# Antibody Fv variants against a Nitrosomonas PEGA domain

## The starting interface

The starting design is an antibody Fv modelled against the strands and adjoining loops of a PEGA domain-containing protein from Nitrosomonas.

Target: MALEFIVVQYPEKREVFIDGQLCGLTDATLYIQTGTHRFHLGEPKNYHPSEIVQTIWNTNPLEPAVIVFEKEVST

Starting design: VH: QVQLQQSGPRLVRPSQTLSLTCAISGDSVSSDLISWNWIRQSPSRGLEWLGDTLYYERWFNDYAVSVKSRITVNPDTSRNQFTLQLNSVTPEDTALYYCAREENNEGFDYWGQGTLVTVSS VL: QSALTQPASVSGSPGQSITISCTGTSSDIGLVNIVSWYQQHPDKAPKVLLYYVTKRPSGVSSRFSGSKSGNTASLTISGLQAEDQADYHCSSTTDDAYLVFGGGTKLTVL

Co-folded model of the target and the binder:
Amino acid sequence: MALEFIVVQYPEKREVFIDGQLCGLTDATLYIQTGTHRFHLGEPKNYHPSEIVQTIWNTNPLEPAVIVFEKEVST
Amino acid sequence: QVQLQQSGPRLVRPSQTLSLTCAISGDSVSSDLISWNWIRQSPSRGLEWLGDTLYYERWFNDYAVSVKSRITVNPDTSRNQFTLQLNSVTPEDTALYYCAREENNEGFDYWGQGTLVTVSS
Amino acid sequence: QSALTQPASVSGSPGQSITISCTGTSSDIGLVNIVSWYQQHPDKAPKVLLYYVTKRPSGVSSRFSGSKSGNTASLTISGLQAEDQADYHCSSTTDDAYLVFGGGTKLTVL
Repeated sequence: MALEFIVVQYPEKREVFIDGQLCGLTDATLYIQTGTHRFHLGEPKNYHPSEIVQTIWNTNPLEPAVIVFEKEVST
Repeated sequence: QVQLQQSGPRLVRPSQTLSLTCAISGDSVSSDLISWNWIRQSPSRGLEWLGDTLYYERWFNDYAVSVKSRITVNPDTSRNQFTLQLNSVTPEDTALYYCAREENNEGFDYWGQGTLVTVSS
Repeated sequence: QSALTQPASVSGSPGQSITISCTGTSSDIGLVNIVSWYQQHPDKAPKVLLYYVTKRPSGVSSRFSGSKSGNTASLTISGLQAEDQADYHCSSTTDDAYLVFGGGTKLTVL
């Protein structure tokens, strides 16, 4: 096993779901196993993209992988 | 220099528990983000990763699907070692067992000397 | 059955280059770039030659190089020497975060 480190960026503090499970908050360093993971911020779906699927590898606590969500633009 | 020294019985009867120990020198079993692994080798299946233990803020384990119901890997910080328990063994568990160290998926850089375990009546 | 398929044996003459393949599914090897190669001499533990497909640990000769395309990783040994005669194993960390090995390849130096 190896642990990988990620930071999910979003303009506001918000819950982060990884592989369907609540794993922490935006802008905090989180850790997961190496491999392919599905990221989203849960409901309401007022952000984009609605999910990110990314393979995470070769990270450390000082150099985490960065996953970016943005607020959805209003009409 | 990191060294891994294995110990444990070489003959185990079917249905019993196989227990092996790997003593570490030159590193700590609780070193952050270092995984301590058990790997076995047989002529019929080649090399087979079994499972590990890793410390980061707390202890983690990961086990191969094929043995997940029967395996436990435990650290022992007071003796600077880690153990393999494999329950309910059969002759198919006969193999050369290694312990090995890995950092950050960079491959197994230090290995124990190997322990040939025979499961037989 | 091994999750990764390697040729059972390869051979070469001193000074030649040889390549050993390691093939699996996209889940086992194609999607994640965490492939390692090990050299194993008789009665000895394996020794890591490469990790992350192409990276060499300190002390490993630059005659050993690696690549990956799609679901196949390759180990190339250039300038073949007698001491290269050994078994060679590939491994991959799968996208489900567990580790699999190839069946191994016996290299004979003629």

All structures and effects come from comparing computed models, not from measurement. Binder residues are marked HC (heavy chain) or LC (light chain) and numbered sequentially along each chain; unmarked residues are the target's.

HC CDR-H1 and CDR-H2 cover a largely hydrophobic patch of Met1, Leu3, Phe5, Tyr31 and Pro61. The LC meets Gln33, Thr34, Trp57 and Asn58. This design is the first baseline.

## The Trp57 loop and CDR-H2

Trial 1 changes LC asparagine 33 to leucine and LC tyrosine 52 to asparagine; the originals rest on Trp57 and Asn58, respectively. Predicted binding is reduced. Neither replacement holds a steady contact and the pose shifts, suggesting that this edge helps position the LC.

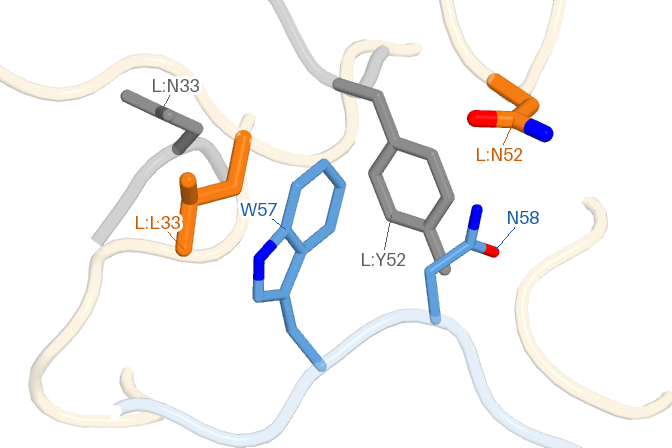
LC asparagine 33 to leucine and tyrosine 52 to asparagine (old gray, new orange), with target Trp57 and Asn58 in blue. Only one of the repeated predictions is pictured each time, with dashes for its possible hydrogen bonds; the discussion ignores those that don't recur across predictions.

Trial 2 changes HC leucine 54 to glutamine, at a contact with Met1, and LC tyrosine 52 to glutamine, at Asn58. The predicted loss is large. No reliable pose emerges, so contacts cannot explain it.

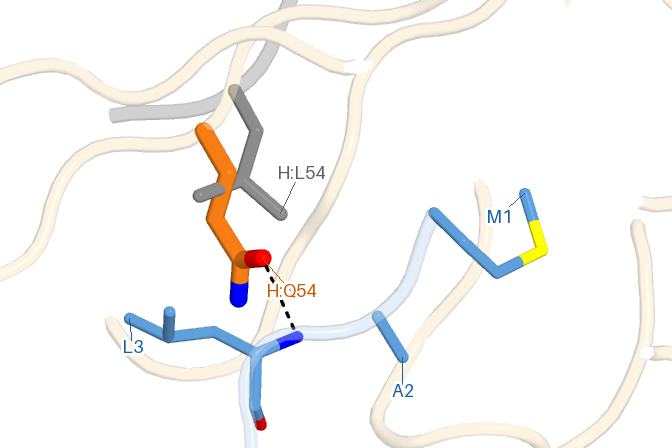
HC leucine 54 to glutamine, with Met1, Ala2 and Leu3.

Trial 3 changes LC valine 32 to methionine and LC alanine 97 to glycine. The valine grazes Thr55, and the alanine lies against Gln33. Predicted affinity is higher, and this becomes the baseline. LC Met32 spans Thr34, Gly35, Thr55 and Trp57, while the glycine makes only glancing contacts. The longer, flexible side chain probably fills space that valine cannot reach, although neither replacement is tested alone.

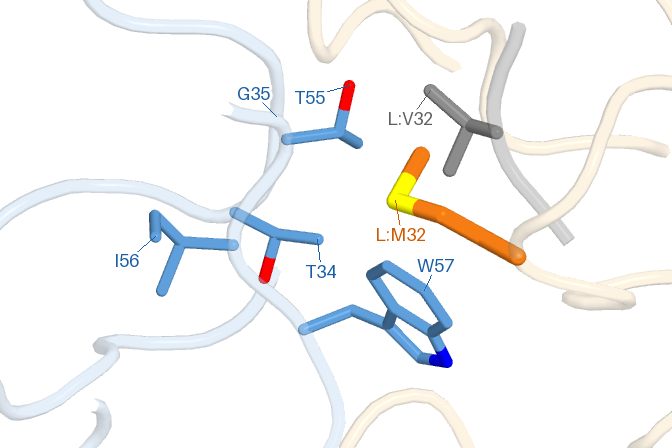
LC valine 32 to methionine, with Thr34, Gly35, Thr55 and Trp57.

Trial 4 changes HC glutamate 57 to tryptophan and HC arginine 58 to valine. The glutamate hydrogen-bonds to Tyr31, which the arginine only brushes. Predicted binding is sharply reduced. The pose is uncertain, but exchanging a hydrogen-bond acceptor for a bulky ring may contribute.

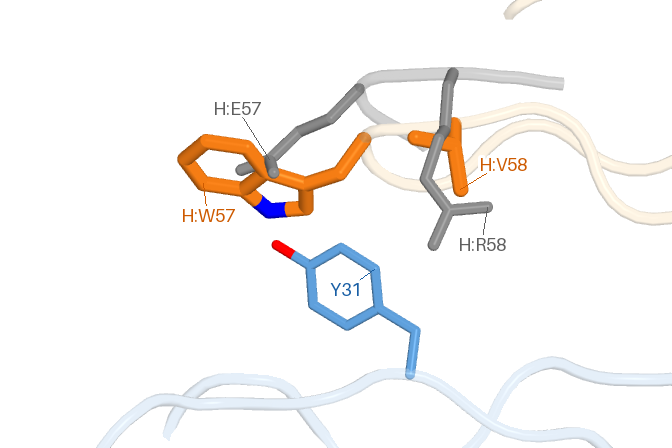
HC glutamate 57 to tryptophan and arginine 58 to valine, overlaid on the baseline pose beside Tyr31.

## CDR-L3 and the Met1 region

Trial 5 changes LC asparagine 33 to aspartate and LC aspartate 95 to threonine. The asparagine has no steady contact in this baseline, while LC Asp95 hydrogen-bonds through its backbone to Thr36. The result is a predicted gain, and both replacements carry forward. LC Asp33 rests against Trp57, and LC Thr95 keeps the backbone pairing. The renewed Trp57 contact may help, though HC contacts around Met1 also rearrange.

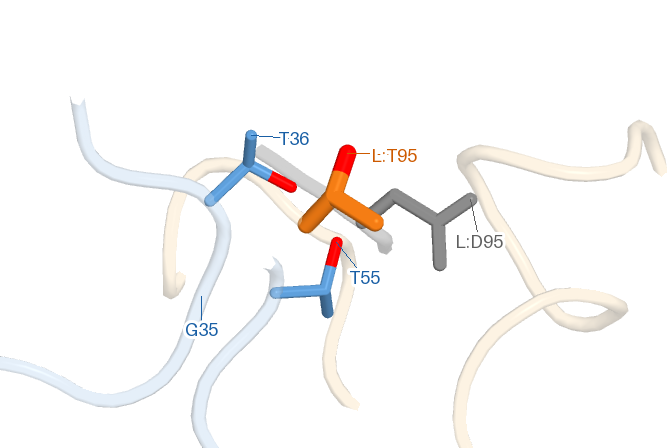
LC aspartate 95 to threonine, with Gly35, Thr36 and Thr55.

Trial 6 changes HC aspartate 52 to tyrosine and LC tyrosine 98 to asparagine. The aspartate hydrogen-bonds to the Met1 backbone; LC Tyr98 has no steady partner. Predicted binding is essentially unchanged, and the baseline stays. The new ring lies against Met1, and HC Glu102 takes up a bond to that backbone, perhaps compensating for the one lost.

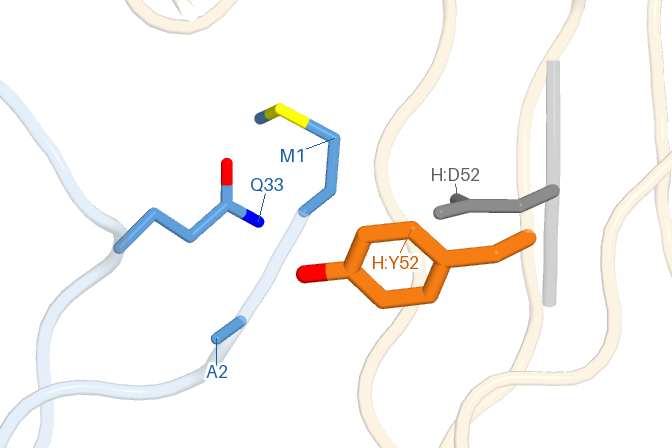
HC aspartate 52 to tyrosine, with Met1, Ala2 and Gln33.

## The Leu3–Phe5–Tyr31 patch and the LC loops

Trial 7 changes HC tyrosine 56 to methionine and LC methionine 32 to glutamine. The tyrosine covers Leu3, Phe5 and Tyr31, while LC Met32 lies between Thr34 and Trp57. Predicted affinity is much lower. The complex cannot be placed reliably; losing the ring or adding polarity beside Trp57 could each be responsible.

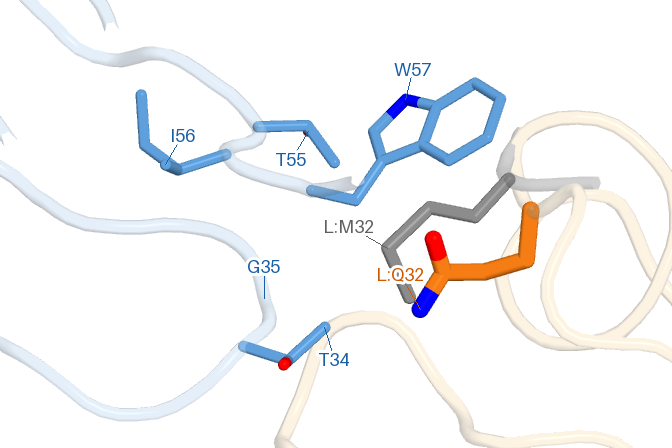
LC methionine 32 to glutamine, overlaid on the baseline pose with Thr34, Gly35, Thr55 and Trp57.

Trial 8 changes HC leucine 54 to alanine and LC tyrosine 52 to serine. The leucine now sits on Leu3, and the tyrosine skims Trp57 and Asn58. The pair is predicted to diminish binding greatly, leaving no dependable pose. As in trial 2, at least one of these large side chains appears necessary.

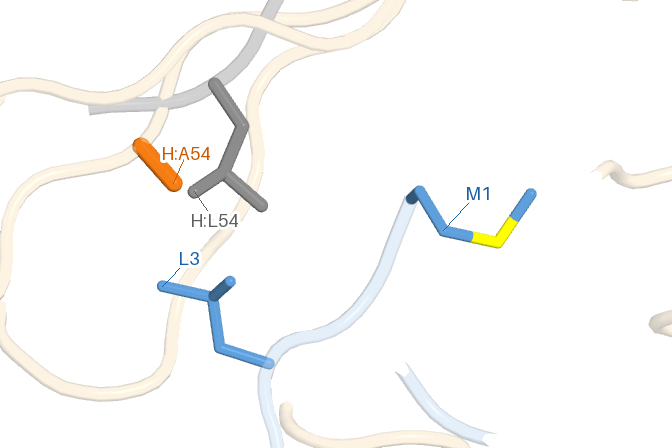
HC leucine 54 to alanine, with Met1 and Leu3.

Trial 9 changes HC tyrosine 56 to phenylalanine and HC glutamate 57 to aspartate, both at contacts with Tyr31. Predicted affinity is about the same, so neither is kept. Phenylalanine still covers Leu3, Phe5 and Tyr31, and the shorter acid still hydrogen-bonds to Tyr31. The ring and the carboxylate seem to be the useful features.

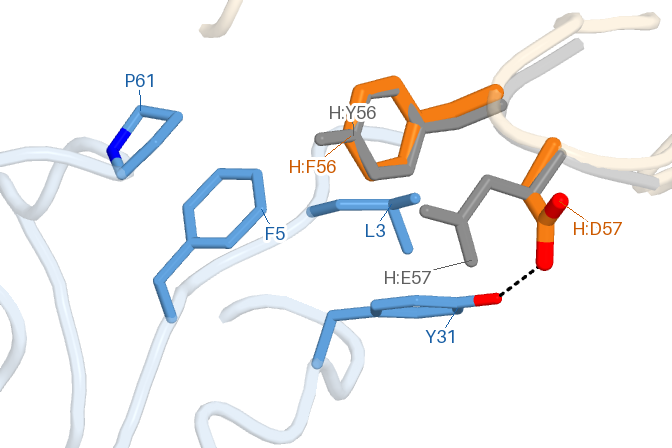
HC tyrosine 56 to phenylalanine and glutamate 57 to aspartate, with Leu3, Phe5 and Tyr31.

Trial 10 repeats HC tyrosine 56 to phenylalanine on that patch and adds LC methionine 32 to proline, between Thr34 and Trp57. A large predicted loss follows. The ring holds its contacts, but proline makes no steady ones, and LC Gly97 loses a backbone hydrogen bond to Gln33. Given trial 9, the short, rigid proline is the likely cause.

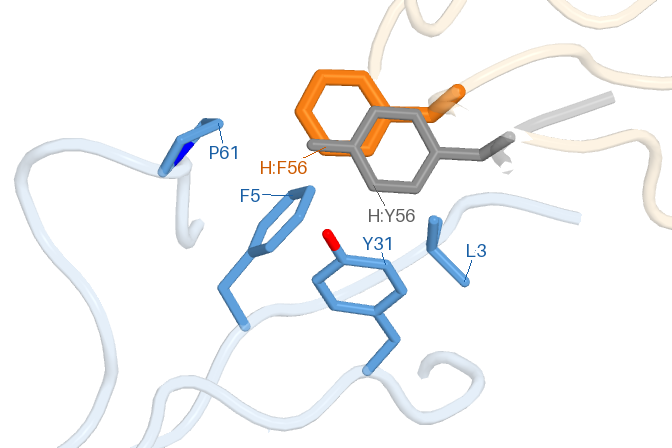
HC tyrosine 56 to phenylalanine, with Leu3, Phe5, Tyr31 and Pro61.

## The Gln33–Thr36 segment and the HC loops

Trial 11 changes HC phenylalanine 60 to valine and LC glycine 97 to leucine. The ring touches Met1, Leu3 and Tyr31, and the glycine backbone bonds to Gln33. Predicted binding is greatly reduced. Without a trustworthy pose the cause is unclear: valine may fall short, or leucine may crowd the loop.

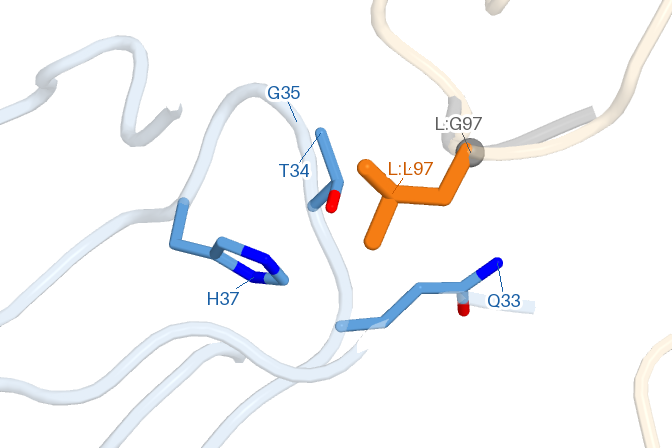
LC glycine 97 to leucine, overlaid on the baseline pose with Gln33, Thr34, Gly35 and His37.

Trial 12 changes HC leucine 33 to valine, over Leu3 and Phe5, and LC threonine 95 to valine, at the backbone pairing with Thr36. Predicted affinity is far lower. The pairing survives, but HC Val33 only grazes Phe5 and HC Phe60 leaves Tyr31. Thinner coverage of the hydrophobic patch is a plausible reason.

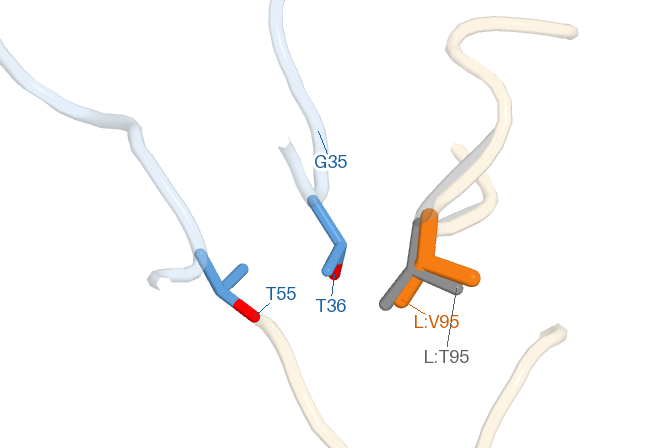
LC threonine 95 to valine, with Gly35, Thr36 and Thr55.

Trial 13 changes HC serine 35 to leucine and LC threonine 95 to arginine. The serine just reaches Met1, and the threonine pairs with Thr36. Predicted binding holds roughly level, and the baseline stands. Leucine meets Met1 and Ala2, while arginine keeps the pairing and leans on Thr36. Contacts lost by HC Asp52 and HC Phe60 may offset these additions.

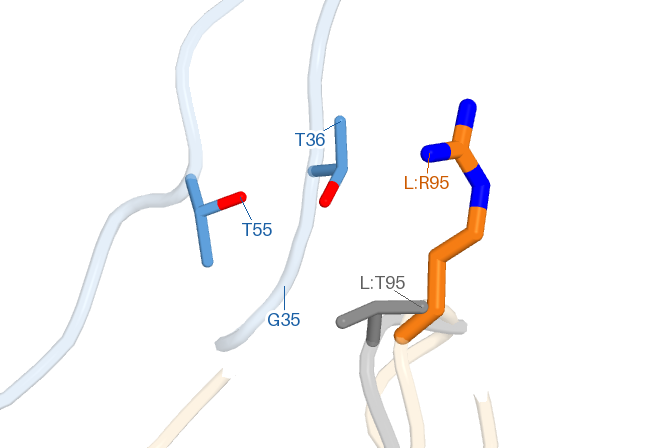
LC threonine 95 to arginine, with Gly35, Thr36 and Thr55.

## The HC loops along the N-terminal strand

Trial 14 changes HC arginine 58 to serine and HC phenylalanine 60 to methionine. The arginine has no steady partner; the ring touches Met1, Leu3 and Tyr31. The pair is predicted to boost binding and joins the baseline. Serine likewise makes no steady contact, and methionine retains only Met1 and Leu3, so the contacts do not explain the gain.

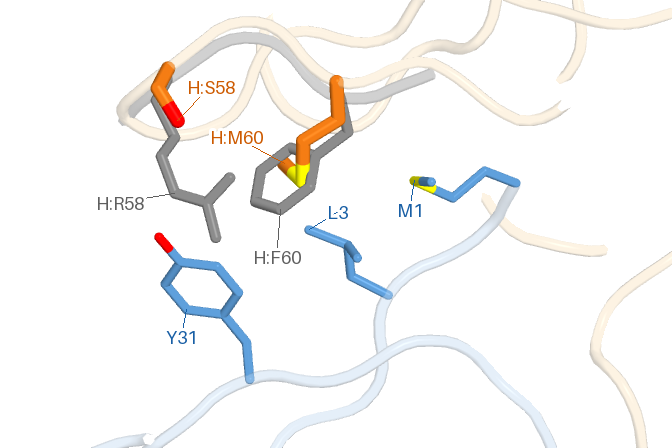
HC phenylalanine 60 to methionine and arginine 58 to serine, with Met1, Leu3 and Tyr31.

Trial 15 changes HC serine 35 to phenylalanine and HC asparagine 104 to phenylalanine; the originals lightly touch Met1 and Ala2, respectively. This brings a large predicted loss. HC Phe35 presses on Met1, Ala2 and Leu3, and HC Phe104 skims Phe5. However, HC Leu54 leaves Leu3, HC Met60 leaves Met1, and HC Asn105 loses its hydrogen bond to Thr34. The added bulk seems to displace established contacts.

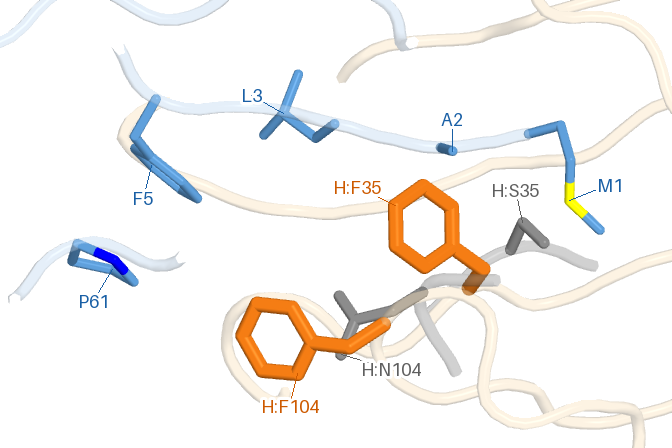
HC serine 35 and asparagine 104 to phenylalanine, with Met1, Ala2, Leu3 and Phe5.

Trial 16 changes HC leucine 33 to tyrosine, over Leu3 and Phe5, and HC aspartate 52 to leucine, at the Met1 backbone bond. Predicted binding is strongly reduced. Tyrosine lies on Phe5 and Pro61, leucine touches Met1 without a hydrogen bond, and HC Asp62 and LC Gly97 lose their bonds to Gln33. Because trial 6 tolerates removing the aspartate, its absence alone may not explain the loss.

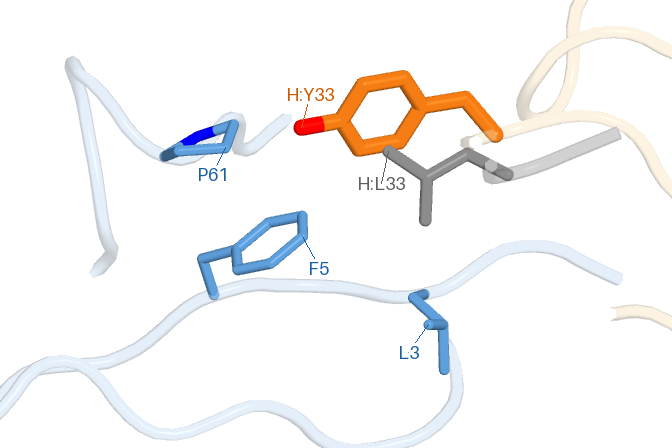
HC leucine 33 to tyrosine, with Leu3, Phe5 and Pro61.

Trial 17 changes HC leucine 33 to asparagine, again over Leu3 and Phe5, and HC glutamate 57 to tyrosine, at the Tyr31 hydrogen bond. Predicted affinity is much lower. The polar asparagine disengages, and tyrosine touches Tyr31 without bonding to it. Either missing interaction could contribute.

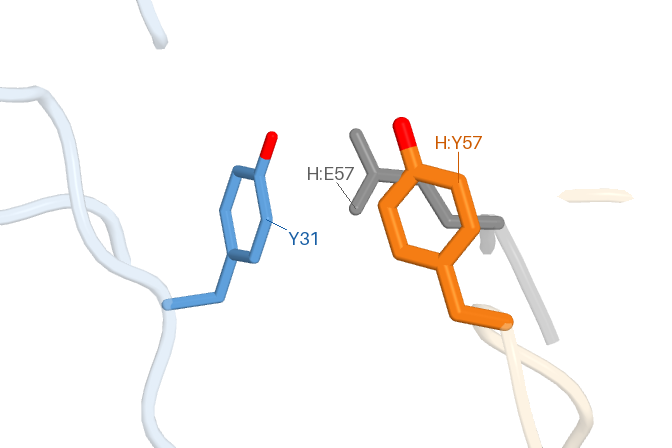
HC glutamate 57 to tyrosine, with Tyr31.

Trial 18 changes HC tyrosine 56 to histidine, over Leu3, Phe5 and Tyr31, and HC asparagine 105 to histidine, at the Thr34 hydrogen bond. The predicted loss is large, and the pose is unresolved. A smaller, more polar ring may suit the patch poorly, or the Thr34 bond may be missed.

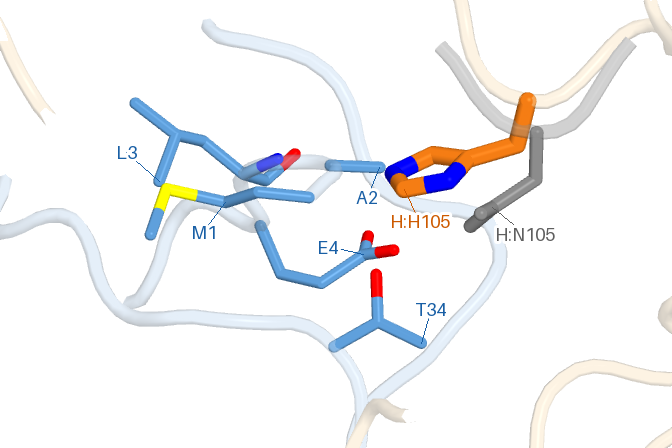
HC asparagine 105 to histidine, overlaid on the baseline pose with Met1 through Glu4 and Thr34.

## The whole interface

The best design is that of trial 14, with predicted affinity far higher than at the start. It carries LC Met32, LC Asp33, LC Thr95, LC Gly97, HC Ser58 and HC Met60.

Final design: VH: QVQLQQSGPRLVRPSQTLSLTCAISGDSVSSDLISWNWIRQSPSRGLEWLGDTLYYESWMNDYAVSVKSRITVNPDTSRNQFTLQLNSVTPEDTALYYCAREENNEGFDYWGQGTLVTVSS VL: QSALTQPASVSGSPGQSITISCTGTSSDIGLMDIVSWYQQHPDKAPKVLLYYVTKRPSGVSSRFSGSKSGNTASLTISGLQAEDQADYHCSSTTTDGYLVFGGGTKLTVL

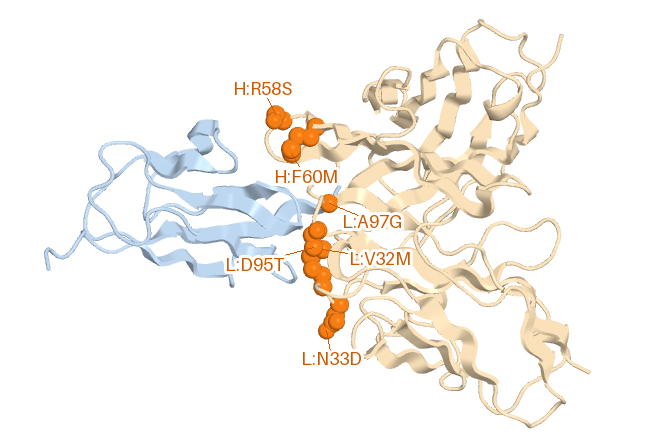
The final complex, with the target pale blue, the binder pale orange and side chains that differ from the start as orange spheres.

Because replacements come in pairs, preferences at single positions are inferences. The predictions favor hydrophobic cover for Met1, Leu3, Phe5 and Tyr31: leucine at HC 33 and HC 54, tyrosine or phenylalanine at HC 56, and methionine at HC 60 alongside serine at HC 58. Around Trp57 they favor a long, flexible methionine at LC 32, supported by LC Asp33 and LC Ile34.

Among polar contacts, they favor an acid at HC 57 for Tyr31, HC Asp62 and the LC Gly97 backbone for Gln33, HC Asn105 for Thr34, and an acceptor such as HC Asp52 for the Met1 backbone. LC 95 pairs with Thr36 through its backbone and appears to accept varied side chains. The predictions disfavor shortening the hydrophobic leucines, placing polar residues on either patch, and adding bulk that unsettles neighboring contacts.